Target, a putative Arf GTPase-activating protein from Entamoeba: MSEQPIDQTSFFSKEMEEPENQKCFDCGKNNPTWCSLNNGVYLCMNCAGIHRSYGVHISFVRSLTLDNFKPQQLVMMRLGGNKRAKEYFDIHPFDPPTYCVKYDCESADMYRRILKRKTCEETGEEYIEPPPWRPTRRMEINNNRPIVGGGTAISPDEIMSRRSNHCCSCCVIS

Starting minibinder: PPDSEADLEYARYILRVLEGGIDPDYYFLGSFDDNIAYMRERLSPEDFAEFRARVERILAARAQ

In silico complex, binder last:
């Protein structure tokens, strides 16, 4: 009881004492109930939905209330959080290539590596270096057919701008 | 194409994690099945079949 660190509800209640965690990292909407686990940020439902289209290697989305978190996942959120992400990205801004989603960029890739490495150090797990970051290429969308299957359907907005990475493809899941 | 080589590099990364004896559900934060699905979508059928066979062999060996 005194050393049960994995009461998920109590954990997130405590994390929400930090004011930065009380707002969606992407849009600022109050009371986020979702997170991007590998980026260590709290998100509102709408932004979490957008993140689902990115692919799990870019953003792995979980609901704070509907999904179960393993101990390592809670450690990762504690070592992350919106405040640390803000401090990092204030210095190392998101700068995705034209065809990539916001989090598919070198600065975000580096942040994910830093966060994973720190988590492994705390849990005692071996850190295995991922391959060098490369932008995720998006599938070509024909003019009159949406993407289907495991890939992410593209909105018309994404099509207008040289067909962003959203389209795959995230059919591609990390 | 270049994406194909990057996808093979990522497949090899997944295999390195497994060969290291690390619990893949723990290491990939519950997304291991999603990572397998990702490789299915990215790799050629032949490369995916080889990748999947290696994954299954490693996991079967660890279960013993």
């Amino acid at each position: 009881m005194s050393e049960q660190p994995i009461d998920q509800t109590s954990f997130f209640s405590k994390e929400m004492e930090e004011p930065e965690n009380q707002k969606c990292f992407d849009c600022g909407k109050n009371n986020p109930t979702w997170c991007s686990l590998n980026n260590g940020v709290y998100l509102c439902m709408n932004c979490a939905g957008i993140h689902r289209s990115y692919g799990v290697h870019i953003s792995f989305v979980r609901s704070l209330t509907l999904d179960n978190f393993k101990p390592q996942q809670l450690v990762m959120m504690r070592l992350g959080g919106n405040k640390r992400a803000k401090e990092y990205f204030d210095i190392h801004p998101f700068d995705p290539p034209t065809y990539c989603v916001k989090y598919d960029c070198e600065s975000a890739d580096m942040y994910r590596r830093i966060l994973k490495r720190k988590t492994c150090e705390e849990t005692g797990e071996e850190y295995i270096e991922p391959p060098p970051w490369r932008p995720t290429r998006r599938m070509e969308i024909n003019n009159n057919r949406p993407i289907v299957g495991g890939g992410t359907a593209i909105s018309p907005d994404e099509i207008m701008s040289r067909r962003s990475n959203h389209c795959c493809s995230c059919c591609v899941i990390s | 194409p270049p994406d194909s080589e990057a996808d093979l590099e990522y497949a090899r990364y997944i295999l390195r994690v497994l060969e290291g004896g690390i619990d893949p559900d723990y290491y990939f934060l519950g997304s291991f099945d999603d990572n397998i699905a990702y490789m299915r979508e990215r790799l050629s059928p032949e490369d995916f079949a080889e990748f999947r066979a290696r994954v299954e062999r490693i996991l079967a060996a660890r279960a013993q």

The binder's first helix lies along a target loop running from Ile128 to Pro131. The binder loop that follows reaches target Leu37, Phe60, Gln72, Gln73 and Lys116, and the second helix sits by target Val56 and His57. Nothing here has been assayed; all structures and effects on binding are a model's predictions. Each variant is compared with the parent sequence, the best design up to that point.

What does Y27E do in the binder's central loop?

Prediction: The variant ranks lower. Binder Tyr27 rests against target Lys116 and Ile128, hydrogen-bonding to Lys116 through its own backbone and also to the backbone of Ile128. The variant cannot be placed reliably, plausibly because glutamate lacks the ring's packing surface.

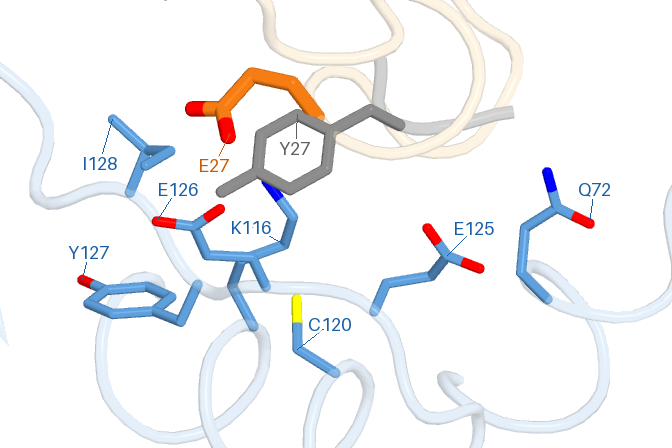
Y27E near target Lys116 and Ile128, with the old side chain gray, the new one orange and target residues blue. Throughout, dashed lines are the polar contacts of just the one model drawn; the text goes by what most predictions agree on, which may be fewer bonds.

How does E9D fare together with Y27V?

Prediction: Predicted affinity is lower. Binder Glu9 normally lies against target Pro131, and with both side chains shortened, no dependable pose emerges. Valine may be too small to replace Tyr27, though E9D could contribute.

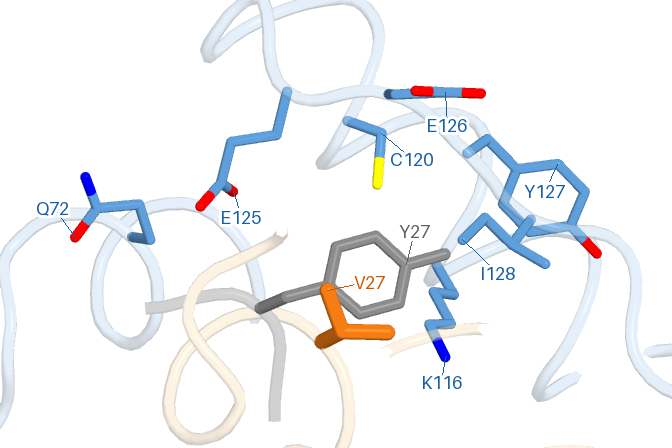
Y27V beside target Lys116, Cys120 and Ile128.

What if Y27T is paired with E41K?

Prediction: This pair scores below the parent sequence, and its placement is uncertain. Binder Glu41, in the second helix, has no stable target contact, so losing the tyrosine is the likelier cause.

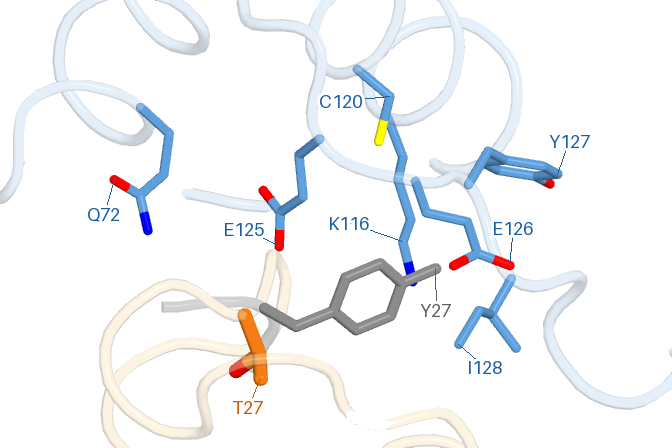
Y27T with target Lys116, Tyr127 and Ile128.

What follows from V17W in the first helix and I22K in the loop after it?

Prediction: The variant ranks far worse. Binder Val17 and Ile22 both press on target Ile128, and the variant has no clear binding mode. Added bulk and charge may each disrupt this small hydrophobic cluster.

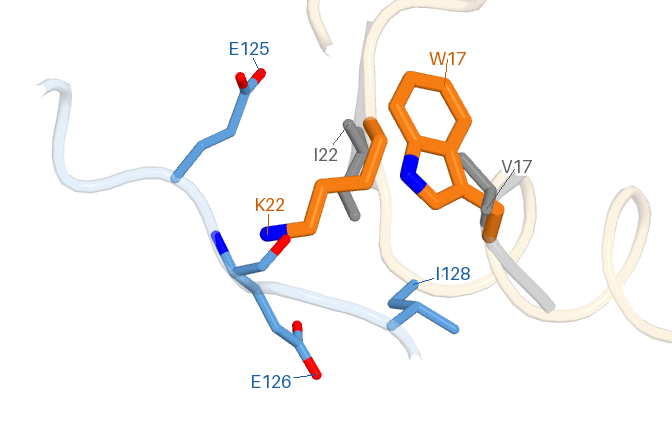
V17W and I22K laid onto the parent's pose, near target Glu125, Glu126 and Ile128.

How does V17A compare with the parent sequence?

Prediction: It ranks lower, with no trustworthy pose. Alanine probably reaches target Ile128 less well than valine does. Taken with the tryptophan variant, this suggests a preference for moderate size.

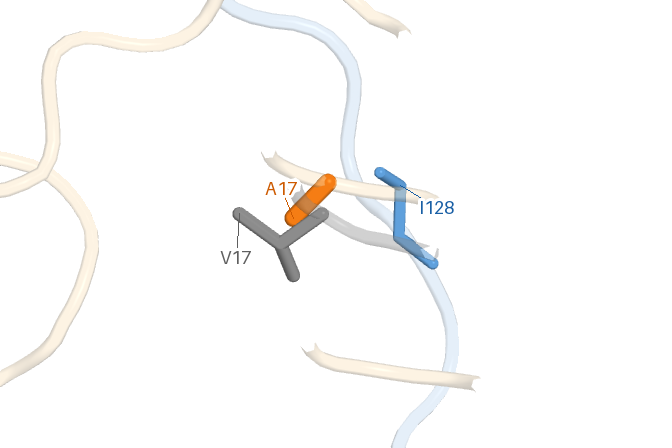
V17A next to target Ile128.

What is the effect of Y27R?

Prediction: Predicted affinity is far lower, and the model cannot settle on a pose. Arginine gives up the aromatic ring and may be repelled by target Lys116. Since glutamate also loses here, the missing tyrosine is the simpler shared explanation.

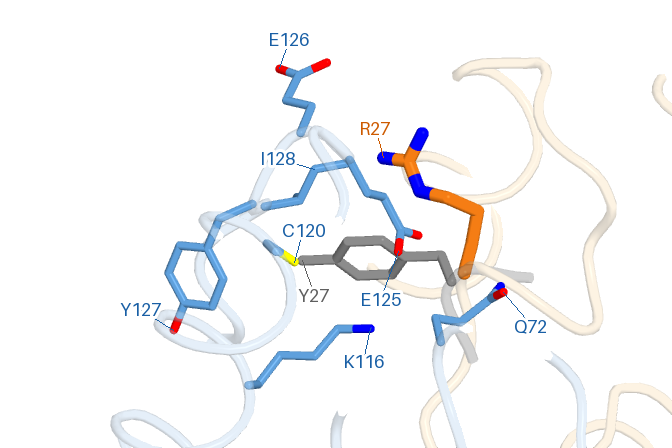
Y27R among target Lys116, Glu125 and Ile128.

Where does a variant carrying D3T and R16G rank?

Prediction: It ranks about level, so the parent sequence stays. Binder Asp3 loses its salt bridge to target Arg137, and binder Arg16 its hydrogen bond to the target's Glu129 backbone. The pose shifts, and a new hydrogen bond from binder Tyr38 to target His57 may compensate.

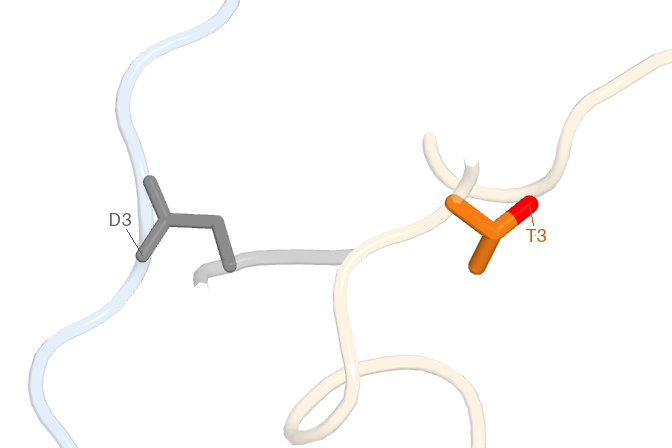
D3T with the old binder laid onto the new pose and no target residue close enough to draw.

What do P2Y and A6E do near the binder's N-terminus?

Prediction: The rank hardly moves, and neither is kept. Binder Tyr2 grazes target Met139. Binder Glu6 lies against target Arg134 and Arg137, where alanine only brushed Arg134. Meanwhile binder Asp3 loses Arg137, so one acidic contact seems to replace another.

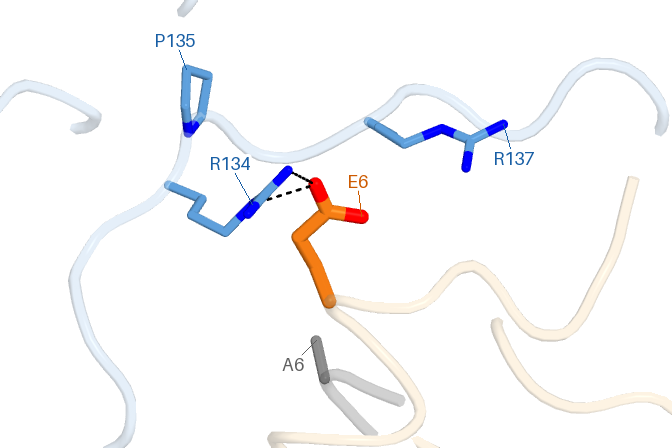
A6E beside target Arg134, Pro135 and Arg137.

What happens with two lysines, Y13K and Y27K?

Prediction: The variant scores far below the parent sequence and has no reliable pose. Binder Tyr13 normally spans target Ile128, Glu129, Pro130 and Pro131. Flexible, charged chains are probably poor substitutes for the two rings flanking Ile128.

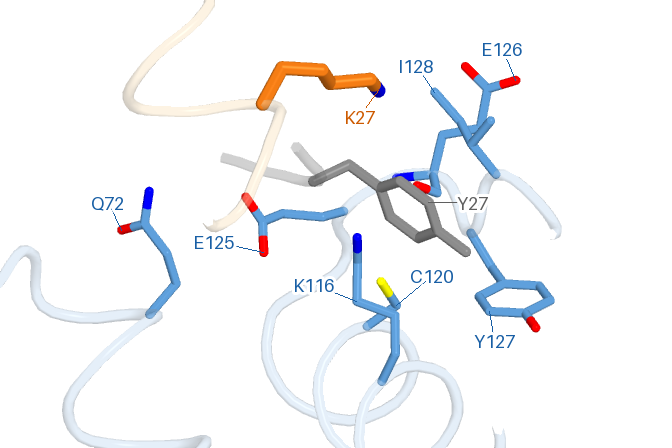
Y27K near target Lys116 and Ile128.

How do N35T and R42H in the second helix perform?

Prediction: Predicted affinity is about the same, and the parent sequence is retained. Binder position 35 makes no lasting contact either way, while position 42 loses a faint touch on target Arg137. As the pose shifts, binder Leu29 leaves target Gln72 and Met76, and binder Ser31 leaves target Phe60, at little apparent cost.

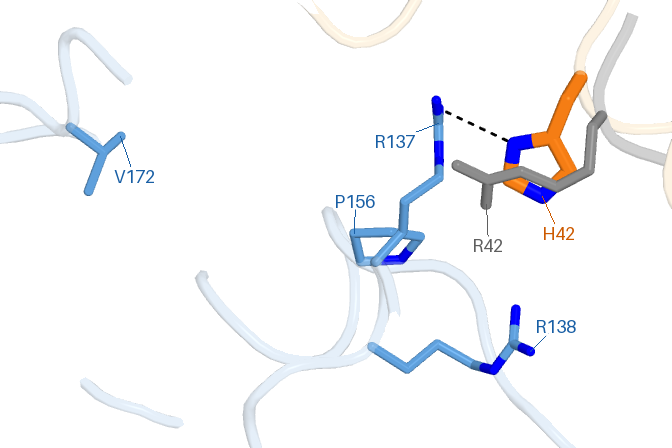
R42H with target Arg137 and Arg138.

What results from combining D3L and Y10Q?

Prediction: The combination ranks worse, and its pose is unresolved. It removes the acid that pairs with target Arg137 and the ring that lies on target Pro131. Earlier variants lose that salt bridge without falling, which points tentatively to Y10Q.

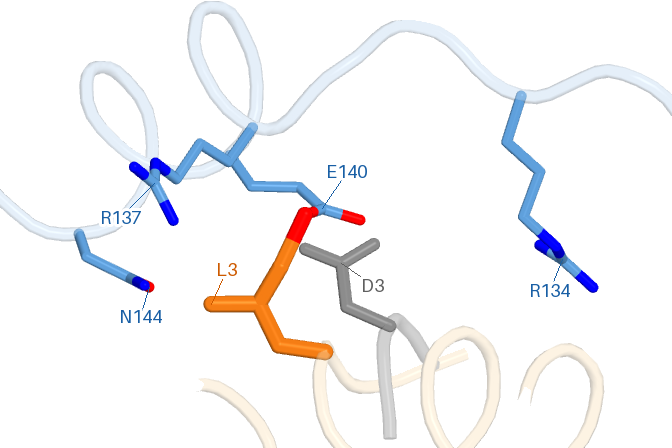
D3L near target Arg134, Arg137 and Glu140.

How does D3S fare alongside G20A?

Prediction: This variant ranks higher and becomes the parent sequence. Binder Ser3 lets go of target Arg137, while Ala20, in the first helix, lightly touches target Glu126 and Ile128. The shifted pose separates binder Leu29 from target Gln72 and binder Tyr38 from target His57. These contacts hardly explain the gain; alanine may stabilize the helix, but neither mutation is tested alone.

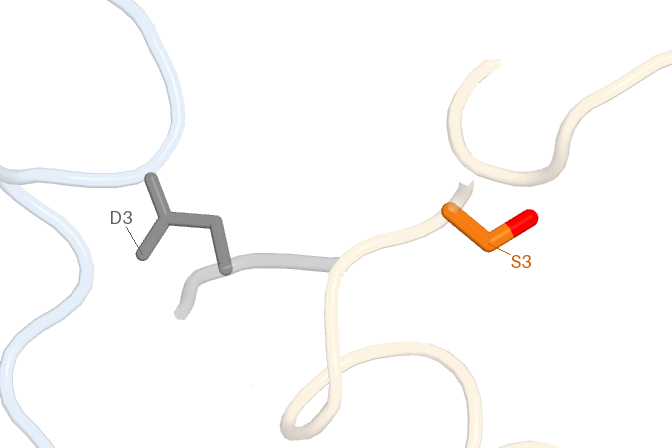
D3S with the old binder overlaid on the new pose and no target residue within drawing range.

What does Y38I do in the second helix?

Prediction: It scores below the new parent sequence. Binder Tyr38 only skims target Glu158 in that parent, and isoleucine skims target Val56 in a shifted pose. Such faint contacts leave the drop unexplained.

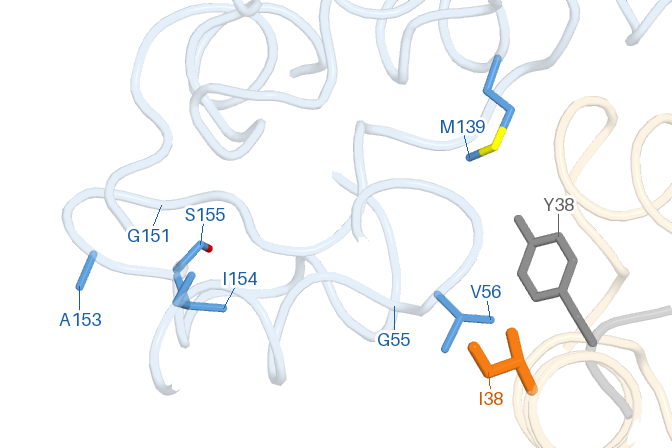
Y38I near target Gly55, Val56 and Met139.

What is the effect of Y13I in the first helix?

Prediction: The variant ranks far lower, with no convincing placement. Hydrophobicity alone appears insufficient: a branched side chain probably cannot cover the target's Ile128 to Pro131 stretch as the flat tyrosine does.

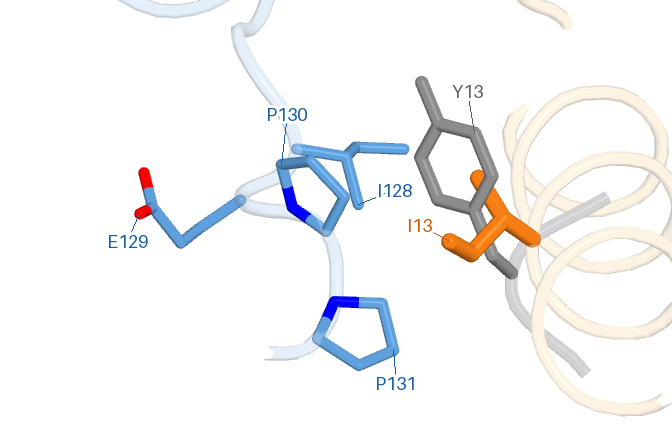
Y13I against target Ile128, Glu129, Pro130 and Pro131.

What happens with Y26N in the central loop?

Prediction: Predicted affinity is far higher, and the mutation is carried forward. Binder Tyr26 leans on target Gln72, whereas asparagine just brushes Gln72 and Glu125. The binder shifts, its Asp25 backbone gains a hydrogen bond to target Lys70, and its Leu29 leaves target Met76. The smaller residue may let the loop seat more comfortably.

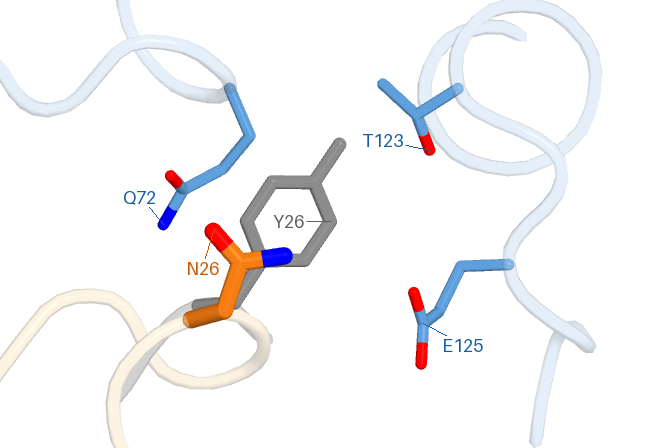
Y26N beside target Gln72, Thr123 and Glu125.

Where does a variant with G30A and N35E rank?

Prediction: It ranks better, and both mutations are kept. Binder Glu35 hydrogen-bonds to target His57, where asparagine had no stable contact, and binder Tyr10 also bonds to His57 in the adjusted pose. Binder Ala30 keeps glycine's light touch on target Phe60 but not on Lys70, and the binder's Leu29 backbone loses its bond to target Gln73. The His57 bonds may account for the gain, though G30A could share in it.

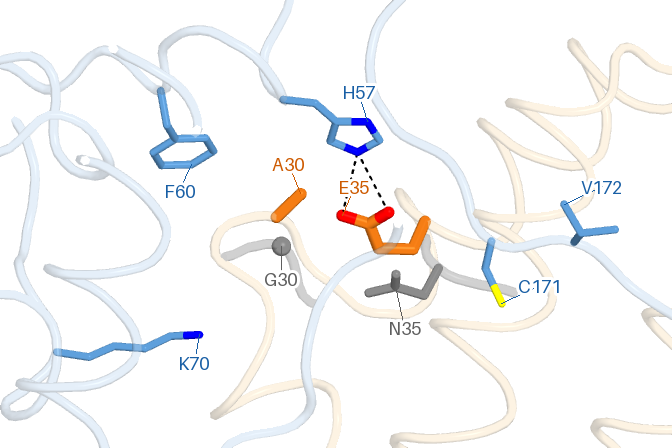
G30A and N35E with target His57, Phe60 and Lys70.

The best design overall carries D3S, G20A, Y26N, G30A and N35E, and ranks far above the start with a confidently predicted interface: PPSSEADLEYARYILRVLEAGIDPDNYFLASFDDEIAYMRERLSPEDFAEFRARVERILAARAQ

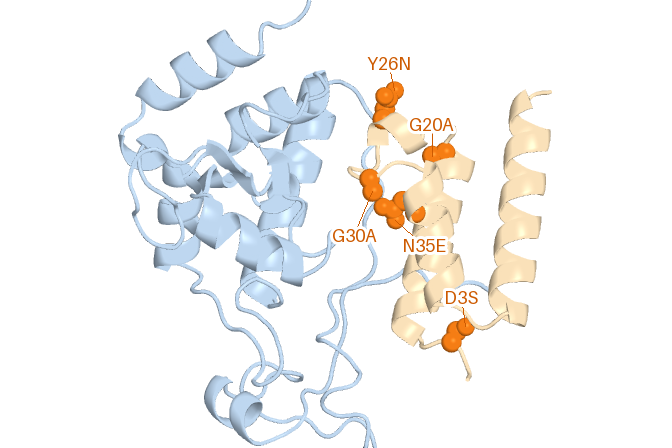
The final complex, with the target pale blue, the binder pale orange and side chains that differ from the start as orange spheres.

For this target, the predictions favor a binder that encloses the Ile128 to Pro131 loop. That means tyrosines at binder positions 13 and 27, a medium-sized hydrophobic residue at 17 and, on less direct evidence, isoleucine at 22 and tyrosine at 10. They also favor a smaller polar residue at 26, tyrosine over isoleucine at 38, and possibly hydrogen-bond partners for target His57 at 10 and 35. In the final model, binder Leu29 nestles among target Leu37, Asn38, Phe60 and Gln73, and binder Glu9 forms a salt bridge with target Arg134, while the salt bridge to target Arg137 appears dispensable. The changes to avoid are replacing binder Tyr13 or Tyr27 with charged or branched side chains, shrinking Val17, and crowding bulk and charge around target Ile128.